The target is a thioesterase domain-containing protein.

Target sequence: MHILPIKVYYEDTDAQGVVYYANYLKFFERARTEYLREIGYEQKDLMEQGAIFVVREVAIEFKKPAYLDQQIEVHTRIIKAGKVSFDFTQEVFTDEGNLLCGGIVKCGCLSLKNFKPKALPSKLYQGMKSLL

Starting nanobody (both chains numbered sequentially): EVQLVESGGGVVQPGRSLRLSCAASGFEVSDNFMHWVRQAPGKGLEWIGYIVSSWDIDYNPSLKSLVTISRDDSTNTLYLQMNSLRAEDTAIYYCAKIKRRRGSDPLNLDNLYWGKGTLVTVSS

Predicted structure:
């Protein structure tokens, strides 16, 4: 499991001073990037091997807003690890532990050459499986 | 004030099913990680599972086929359904809420609000 602390800046908010819903996807992407880095893998290294991670599907429920200047946390857990696909739960909490939004992010590994499924590097695959 | 009150325990025959309830007050179960934990006689605490949302529920792998956690947000109540009960399932069953602090892992059970527990005895 990985926790990314985020402070809500003015750029993250809409005219009402709450985080614009699409910006949660950006927070989730940063959190996934940092989680992969924590388990020893850089996305640039994957690209050098001719592969990319893509988001295939996102399902998110928005329960309560986050506000300008609020300190929030993105929690990321791996819930499925296949050779070419991997899924996360990603959730946003207040400092007090109240859930603001979250859901499931389904990802895949593709070849840069032809955009067809490509197996994850064996080390990364085993690292993900060990975190299930 | 946070309060958790478990109920539904009792004596049950092996192979039967039982549903435990946890009535919560002072917070909303729908906004929080909620856990079920049990303690068999003479043993340590055993984690059963958690729920935080309809898409985020998980179980102790050794119990996964036997238990289901659910909740009713309108009554602020957490449930544990247990099936095919065995003598080794005899224990005090607790619901628990994590005392959240910034950066704390919600799956780490070191800092809990506990219920009083409900005793389940599986015997003939």
């Amino acid at each position: 499991m990985h926790i990314l602390p985020i402070k809500v800046y003015y750029e993250d908010t809409d005219a009402q001073g709450v985080v614009y819903y699409a910006n949660y996807l950006k927070f989730f992407e940063r959190a996934r990037t940092e989680y992969l880095r924590e388990i020893g893998y850089e996305q640039k290294d994957l690209m050098e091997q001719g592969a990319i991670f893509v988001v295939r599907e996102v399902a998110i429920e928005f329960k309560k807003p986050a506000y300008l200047d609020q300190q929030i946390e993105v929690h990321t857990r791996i819930i499925k690890a296949g050779k070419v696909s991997f899924d996360f739960t990603q959730e946003v909490f207040t400092d007090e532990g109240n859930l603001l939004c979250g859901g499931i992010v389904k990802c895949g590994c593709l070849s840069l050459k032809n955009f067809k499924p490509k197996a994850l590097p064996s080390k990364l695959y085993q690292g993900m499986k060990s975190l299930l | 004030e946070v309060q958790l009150v478990e109920s539904g325990g009792g004596v049950v025959q092996p192979g039967r099913s039982l549903r435990l309830s946890c009535a919560a007050s002072g917070f909303e179960v729908s906004d929080n990680f909620m856990h079920w934990v049990r303690q068999a006689p003479g043993k340590g605490l055993e984690w059963i599972g958690y729920i935080v949302s309809s898409w985020d529920i998980d179980y102790n792998p050794s119990l996964k086929s036997l238990v289901t956690i659910s909740r009713d947000d309108s009554t602020n109540t957490l449930y544990l359904q247990m099936n095919s009960l065995r003598a080794e399932d005899t224990a005090i069953y607790y619901c628990a809420k994590i005392k959240r602090r910034r950066g704390s892992d919600p799956l780490n059970l070191d800092n809990l609000y506990w219920g009083k527990g409900t005793l389940v005895t599986v015997s003939s």

All structures and binding outcomes described here come from computation, not from experiment.

The first mutant is R102Y/G103Q/S104R, in CDR3. Binder R102 forms a salt bridge with target D95 and touches Q71, the G103 backbone hydrogen-bonds to target E73, and S104 grazes target I3 and H75. The mutant ranks far worse than the start. No reliable pose emerges, so loss of the salt bridge is only a possible cause.

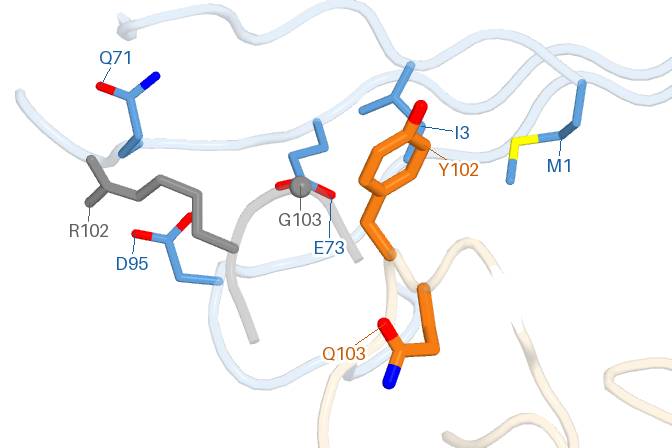
R102Y and G103Q overlaid on the starting pose near target Q71, E73 and D95, with old side chains gray, new ones orange and target residues blue. Here and below, any dashes link polar atoms that lie close in one sampled model; the text goes by what most predictions agree on, which may be fewer bonds.

W55S/R100K/D105N spans CDR2 and CDR3. W55 lies against target E61, L99, G102 and G103 and hydrogen-bonds to E91; R100 pairs with target E73 and hydrogen-bonds to H75; D105 touches target M1. This combination ranks far worse. It cannot be placed confidently, perhaps because serine cannot cover the surface that tryptophan does.

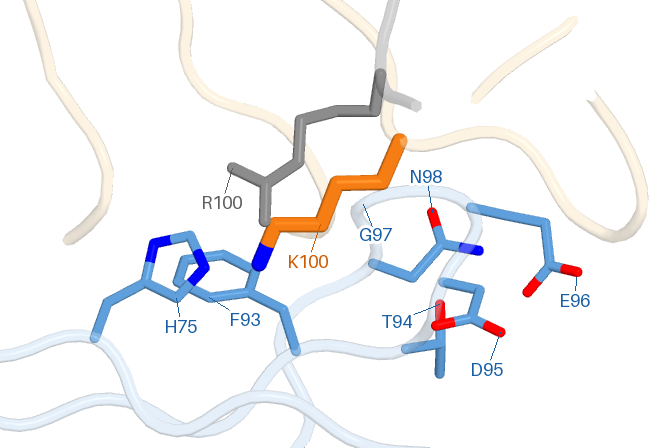
R100K overlaid on the starting pose near target H75, E96 and G97.

In D31Q/S53R/G103R, CDR1 residue D31 originally forms a salt bridge with target K64, S53 skims target E91 and L99, and binder G103 bonds to target E73. The result ranks far worse. Its binding geometry is uncertain; a lost charge pair or crowding by the arginines could be responsible.

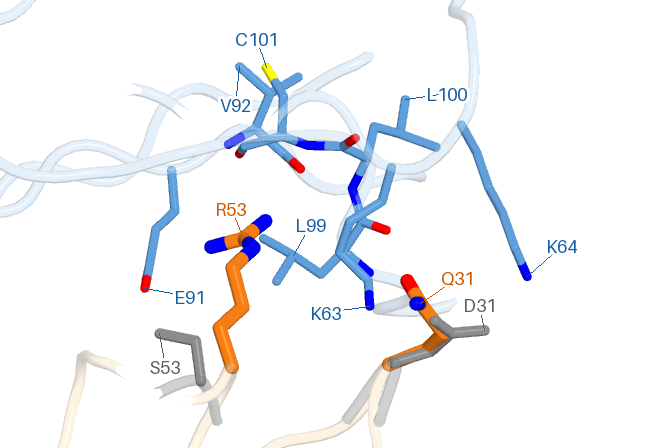
D31Q and S53R overlaid on the starting pose near target K64, E91 and L99.

F33Y/R100Y replaces a CDR1 phenylalanine resting on target F93 and the arginine engaging target E73 and H75. It ranks far better and becomes the best design so far. Y33 keeps the F93 contact and adds packing and a hydrogen bond with H75. Y100 hydrogen-bonds to E73 and lies along target D95, E96 and G97, while binder D58 gains a salt bridge with target R77. Both tyrosines plausibly help by combining ring packing with a polar tip, though their contributions cannot be separated.

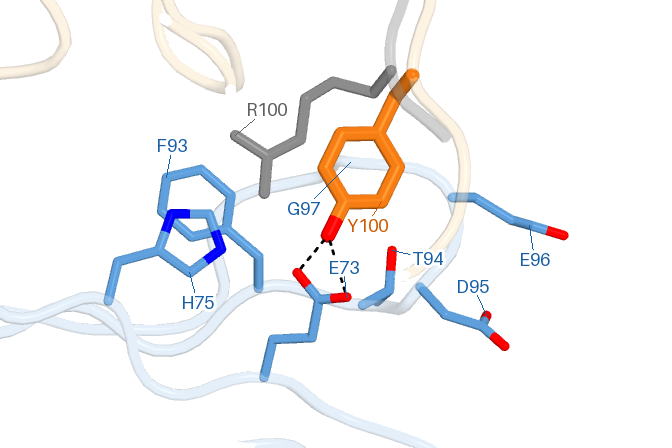
R100Y beside target E73, H75, D95, E96 and G97.

On this new background, N32G/Y33Q changes N32, which brushes target G97 and N98, and the tyrosine contacting target H75 and F93. The mutant ranks far worse. No dependable complex is predicted. Removing the ring probably costs packing, and glycine may loosen CDR1.

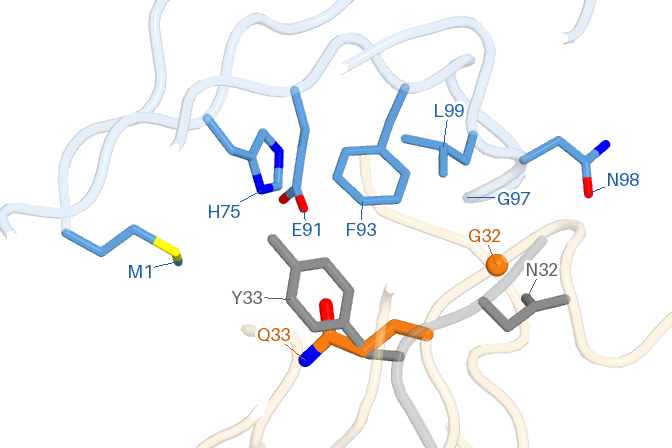
N32G and Y33Q near target H75, F93, G97 and N98.

D58W/L107A alters the CDR2 aspartate paired with target R77 and a CDR3 leucine with no persistent target contact. It ranks far worse than the best design so far. W58 touches R77 without a salt bridge, and binder W55 loses its hydrogen bond to target E91. The bulky indole may displace CDR2, or L107 may support the shape of CDR3.

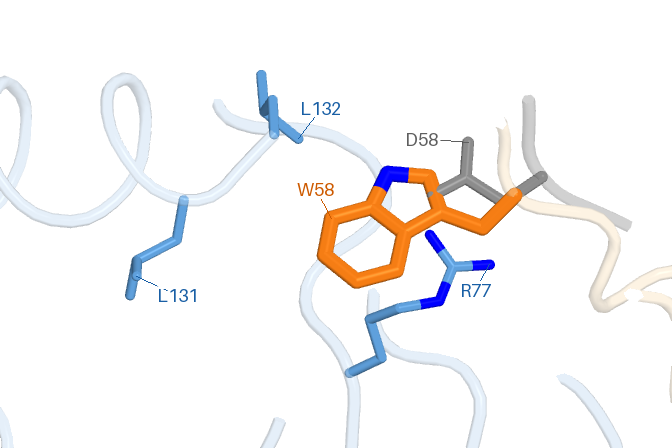
D58W with target R77, L131 and L132.

N32T/L107W revisits N32, at the edge of target G97 and N98, and L107, which lacks a steady partner. This pair ranks far worse. T32 only grazes G97, and W107 reaches target M1. These contacts do not explain the decline.

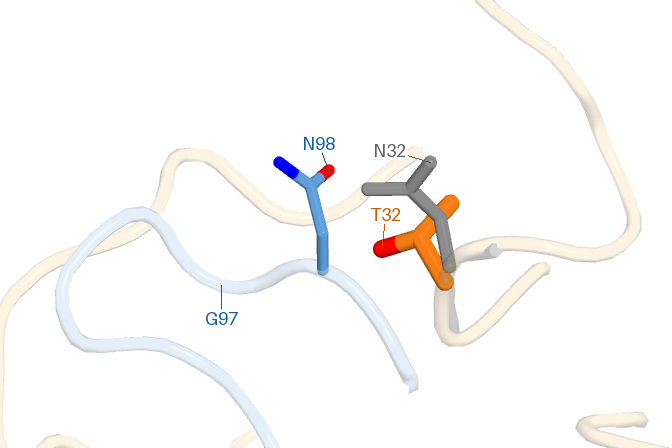
N32T beside target G97 and N98.

In Y33W/R102I/G103H, the original residues contact target H75 and F93, Q71 and D95, and E73, respectively. The mutant ranks far worse. W33 packs against target M1, H75 and F93 but lacks the H75 hydrogen bond. I102 still touches D95, and H103 keeps the backbone bond to E73 while reaching target P5. Binder W55 loses its bond to target E91, suggesting that added bulk does not repay lost polar contacts.

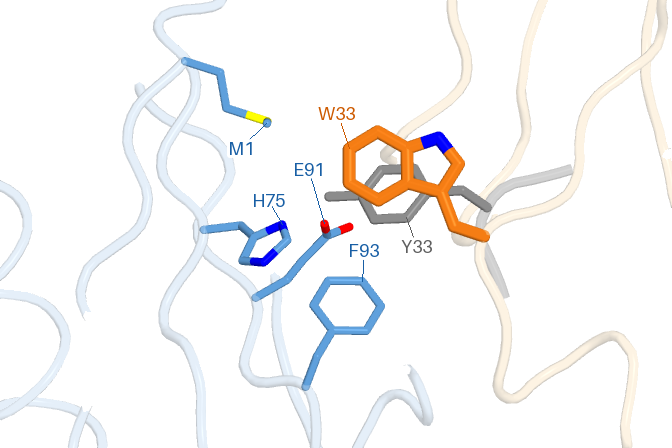
Y33W among target M1, H75, E91 and F93.

D31T/Y33I replaces the aspartate that now pairs with target K63 and K64, along with the tyrosine at target H75 and F93. Together they rank far worse. T31 retains a backbone hydrogen bond to target L99 but forms neither salt bridge, and I33 contacts only F93. Losing the charge pairing, the hold on H75 or both is the likely cost.

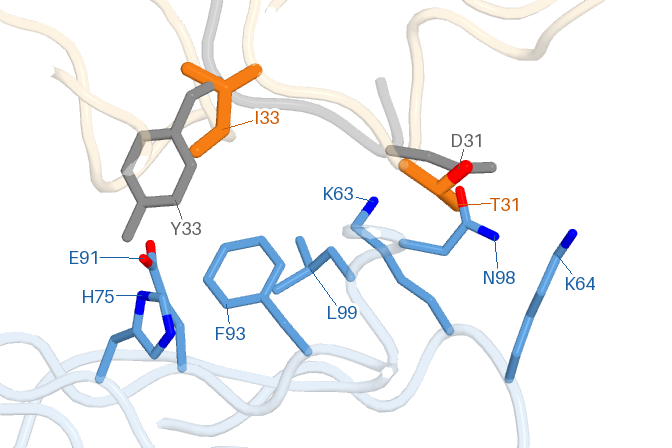
D31T and Y33I near target K63, K64, H75 and F93.

N32T/W55H/L107T changes two residues with little or no target contact, plus W55, which covers target E61, T89 and G102 to I104 and bonds to E91. This design ranks worse. H55 hydrogen-bonds to the target G103 backbone and packs against only G103 and I104, while the threonines add no contacts. The smaller ring probably preserves just part of the tryptophan's role.

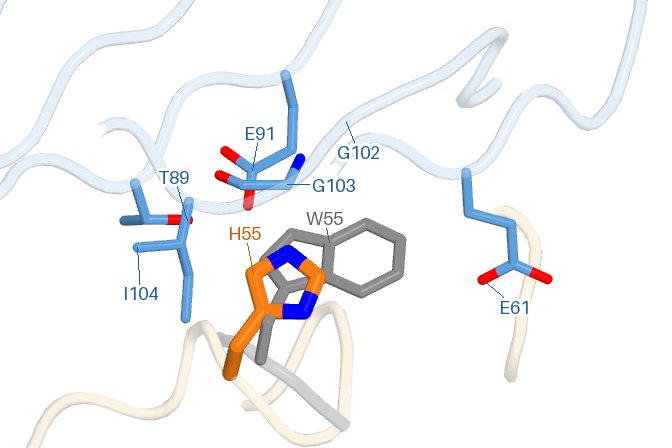
W55H with target E61, E91, G102, G103 and I104.

D56N/Y100R alters D56, which forms a salt bridge with target R77 close to the like-charged E91, and Y100, which hydrogen-bonds to target E73 and lines D95 to G97. It ranks far worse. N56 hydrogen-bonds to both R77 and E91, whereas R100 touches only target E96. Any relief of repulsion seems outweighed by the lost salt bridge or the reduced CDR3 contact.

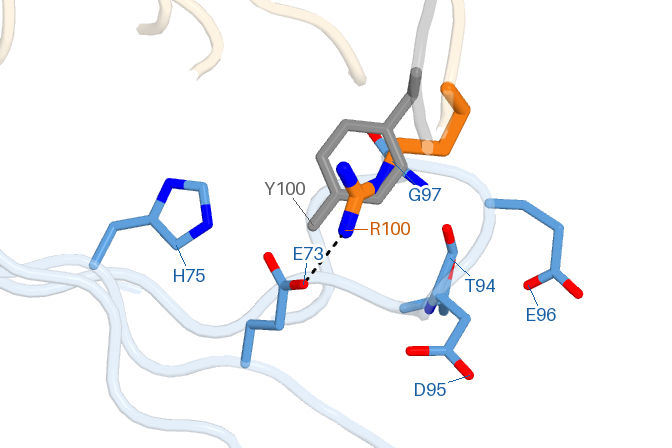
Y100R beside target E73, D95, E96 and G97.

In S54K/D58N/R101L, neither S54 nor R101 has a stable target contact beforehand, and D58 pairs with target R77. The mutant ranks better, and all three substitutions are carried forward. L101 packs against target E73, H75, F93 and G97 and makes a backbone hydrogen bond with D95. K54 finds no steady partner, and N58 touches R77 without the salt bridge. Leucine's nonpolar packing is the likeliest benefit, although it is not tested alone. Binder W55 also loses its bond to target E91, so that bond appears dispensable.

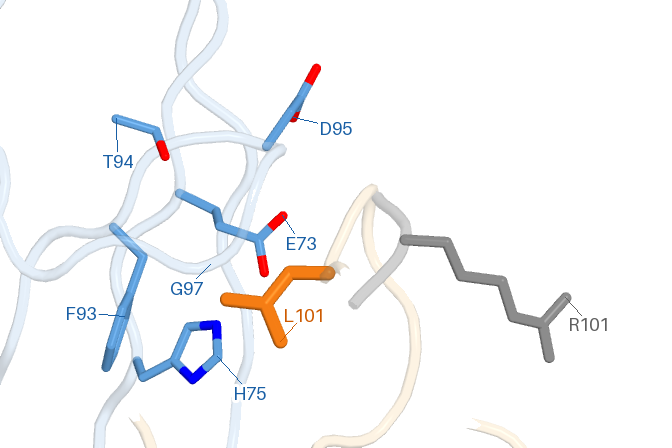
R101L among target E73, H75, F93, D95 and G97.

N32H/W55F changes N32, still skirting target G97 and N98, and W55, now spread over target A59 to E61 and G102 to I104. It ranks about the same and is not kept. H32 hydrogen-bonds to N98 and the G97 backbone, while F55 retains the contacts with A59 and G102 to I104. Phenylalanine may suffice on these strands, or the histidine's gains may offset lost packing.

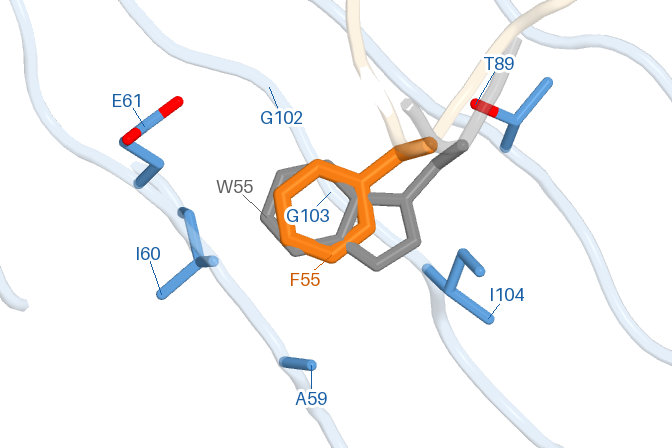
W55F against target A59, I60, E61, G102, G103 and I104.

S30W/Y33M/D56S replaces a serine lightly touching target K63 and L99, the tyrosine at target H75 and F93, and the aspartate paired with target R77. The result ranks far worse. W30 lies against target K63 and K64, M33 keeps only F93, and S56 bonds to target E91. Binder Y50 also loses its hydrogen bond to R77, so the weakened hold on H75 and R77 probably outweighs the new packing.

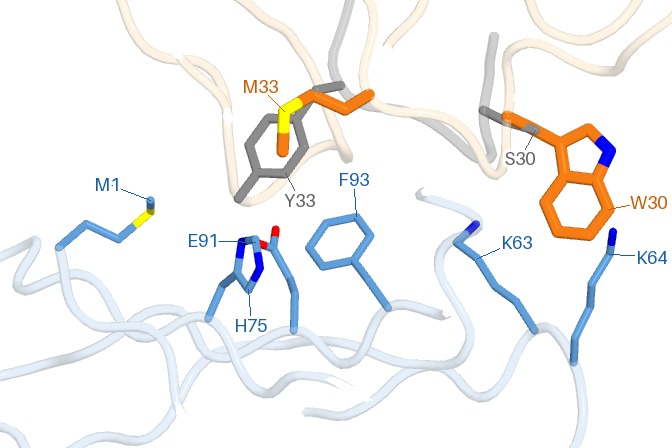
S30W and Y33M near target K63, K64, H75 and F93.

Y33F/D56S changes the tyrosine hydrogen-bonded to target H75 and the aspartate salt-bridged to target R77. This mutant ranks far worse. F33 merely brushes target G97, S56 bonds to target E91, and binder Y50 again releases R77. The tyrosine hydroxyl may help seat the ring, but its effect cannot be separated from that of D56S.

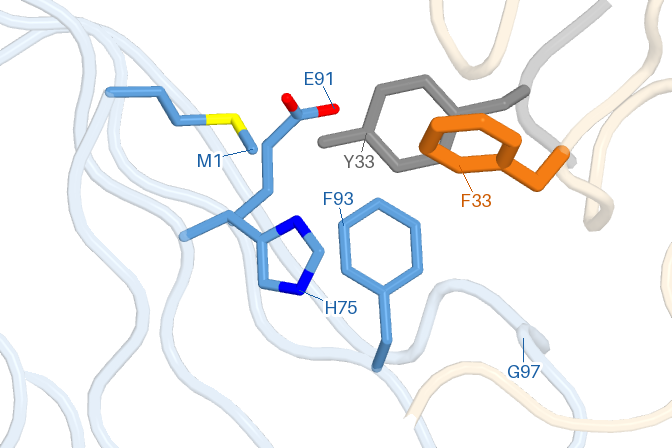
Y33F with target H75, F93 and G97.

The best design overall carries F33Y/S54K/D58N/R100Y/R101L, ranks far better than the start and has a confidently predicted interface.

Final sequence: EVQLVESGGGVVQPGRSLRLSCAASGFEVSDNYMHWVRQAPGKGLEWIGYIVSKWDINYNPSLKSLVTISRDDSTNTLYLQMNSLRAEDTAIYYCAKIKYLRGSDPLNLDNLYWGKGTLVTVSS

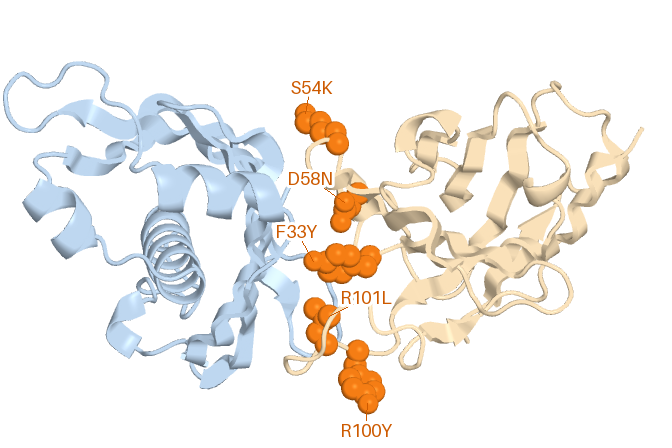
The final complex, with the target pale blue, the binder pale orange and side chains that differ from the start as orange spheres.

The predictions favor a binder that covers target H75 and F93 with tyrosine at 33 and leucine at 101, with another tyrosine at 100 beside target E96 and the CDR3 backbone bonded to target E73 and D95. Binder position 55 suits a large aromatic side chain, tryptophan or possibly phenylalanine, lying over target G102 to I104. Aspartate is favored at 31, facing target K63 and K64, and at 56, facing target R77 alongside binder Y50. A negative charge at 58 appears optional.

The changes to avoid are replacing binder Y33, neutralizing D31 or D56, putting a smaller polar residue at 55, and adding bulk at 58 or 103. Mutants that replace L107 also rank worse, despite its lack of steady target contact. Because every mutant combines substitutions, each of these preferences remains an inference about predicted binding.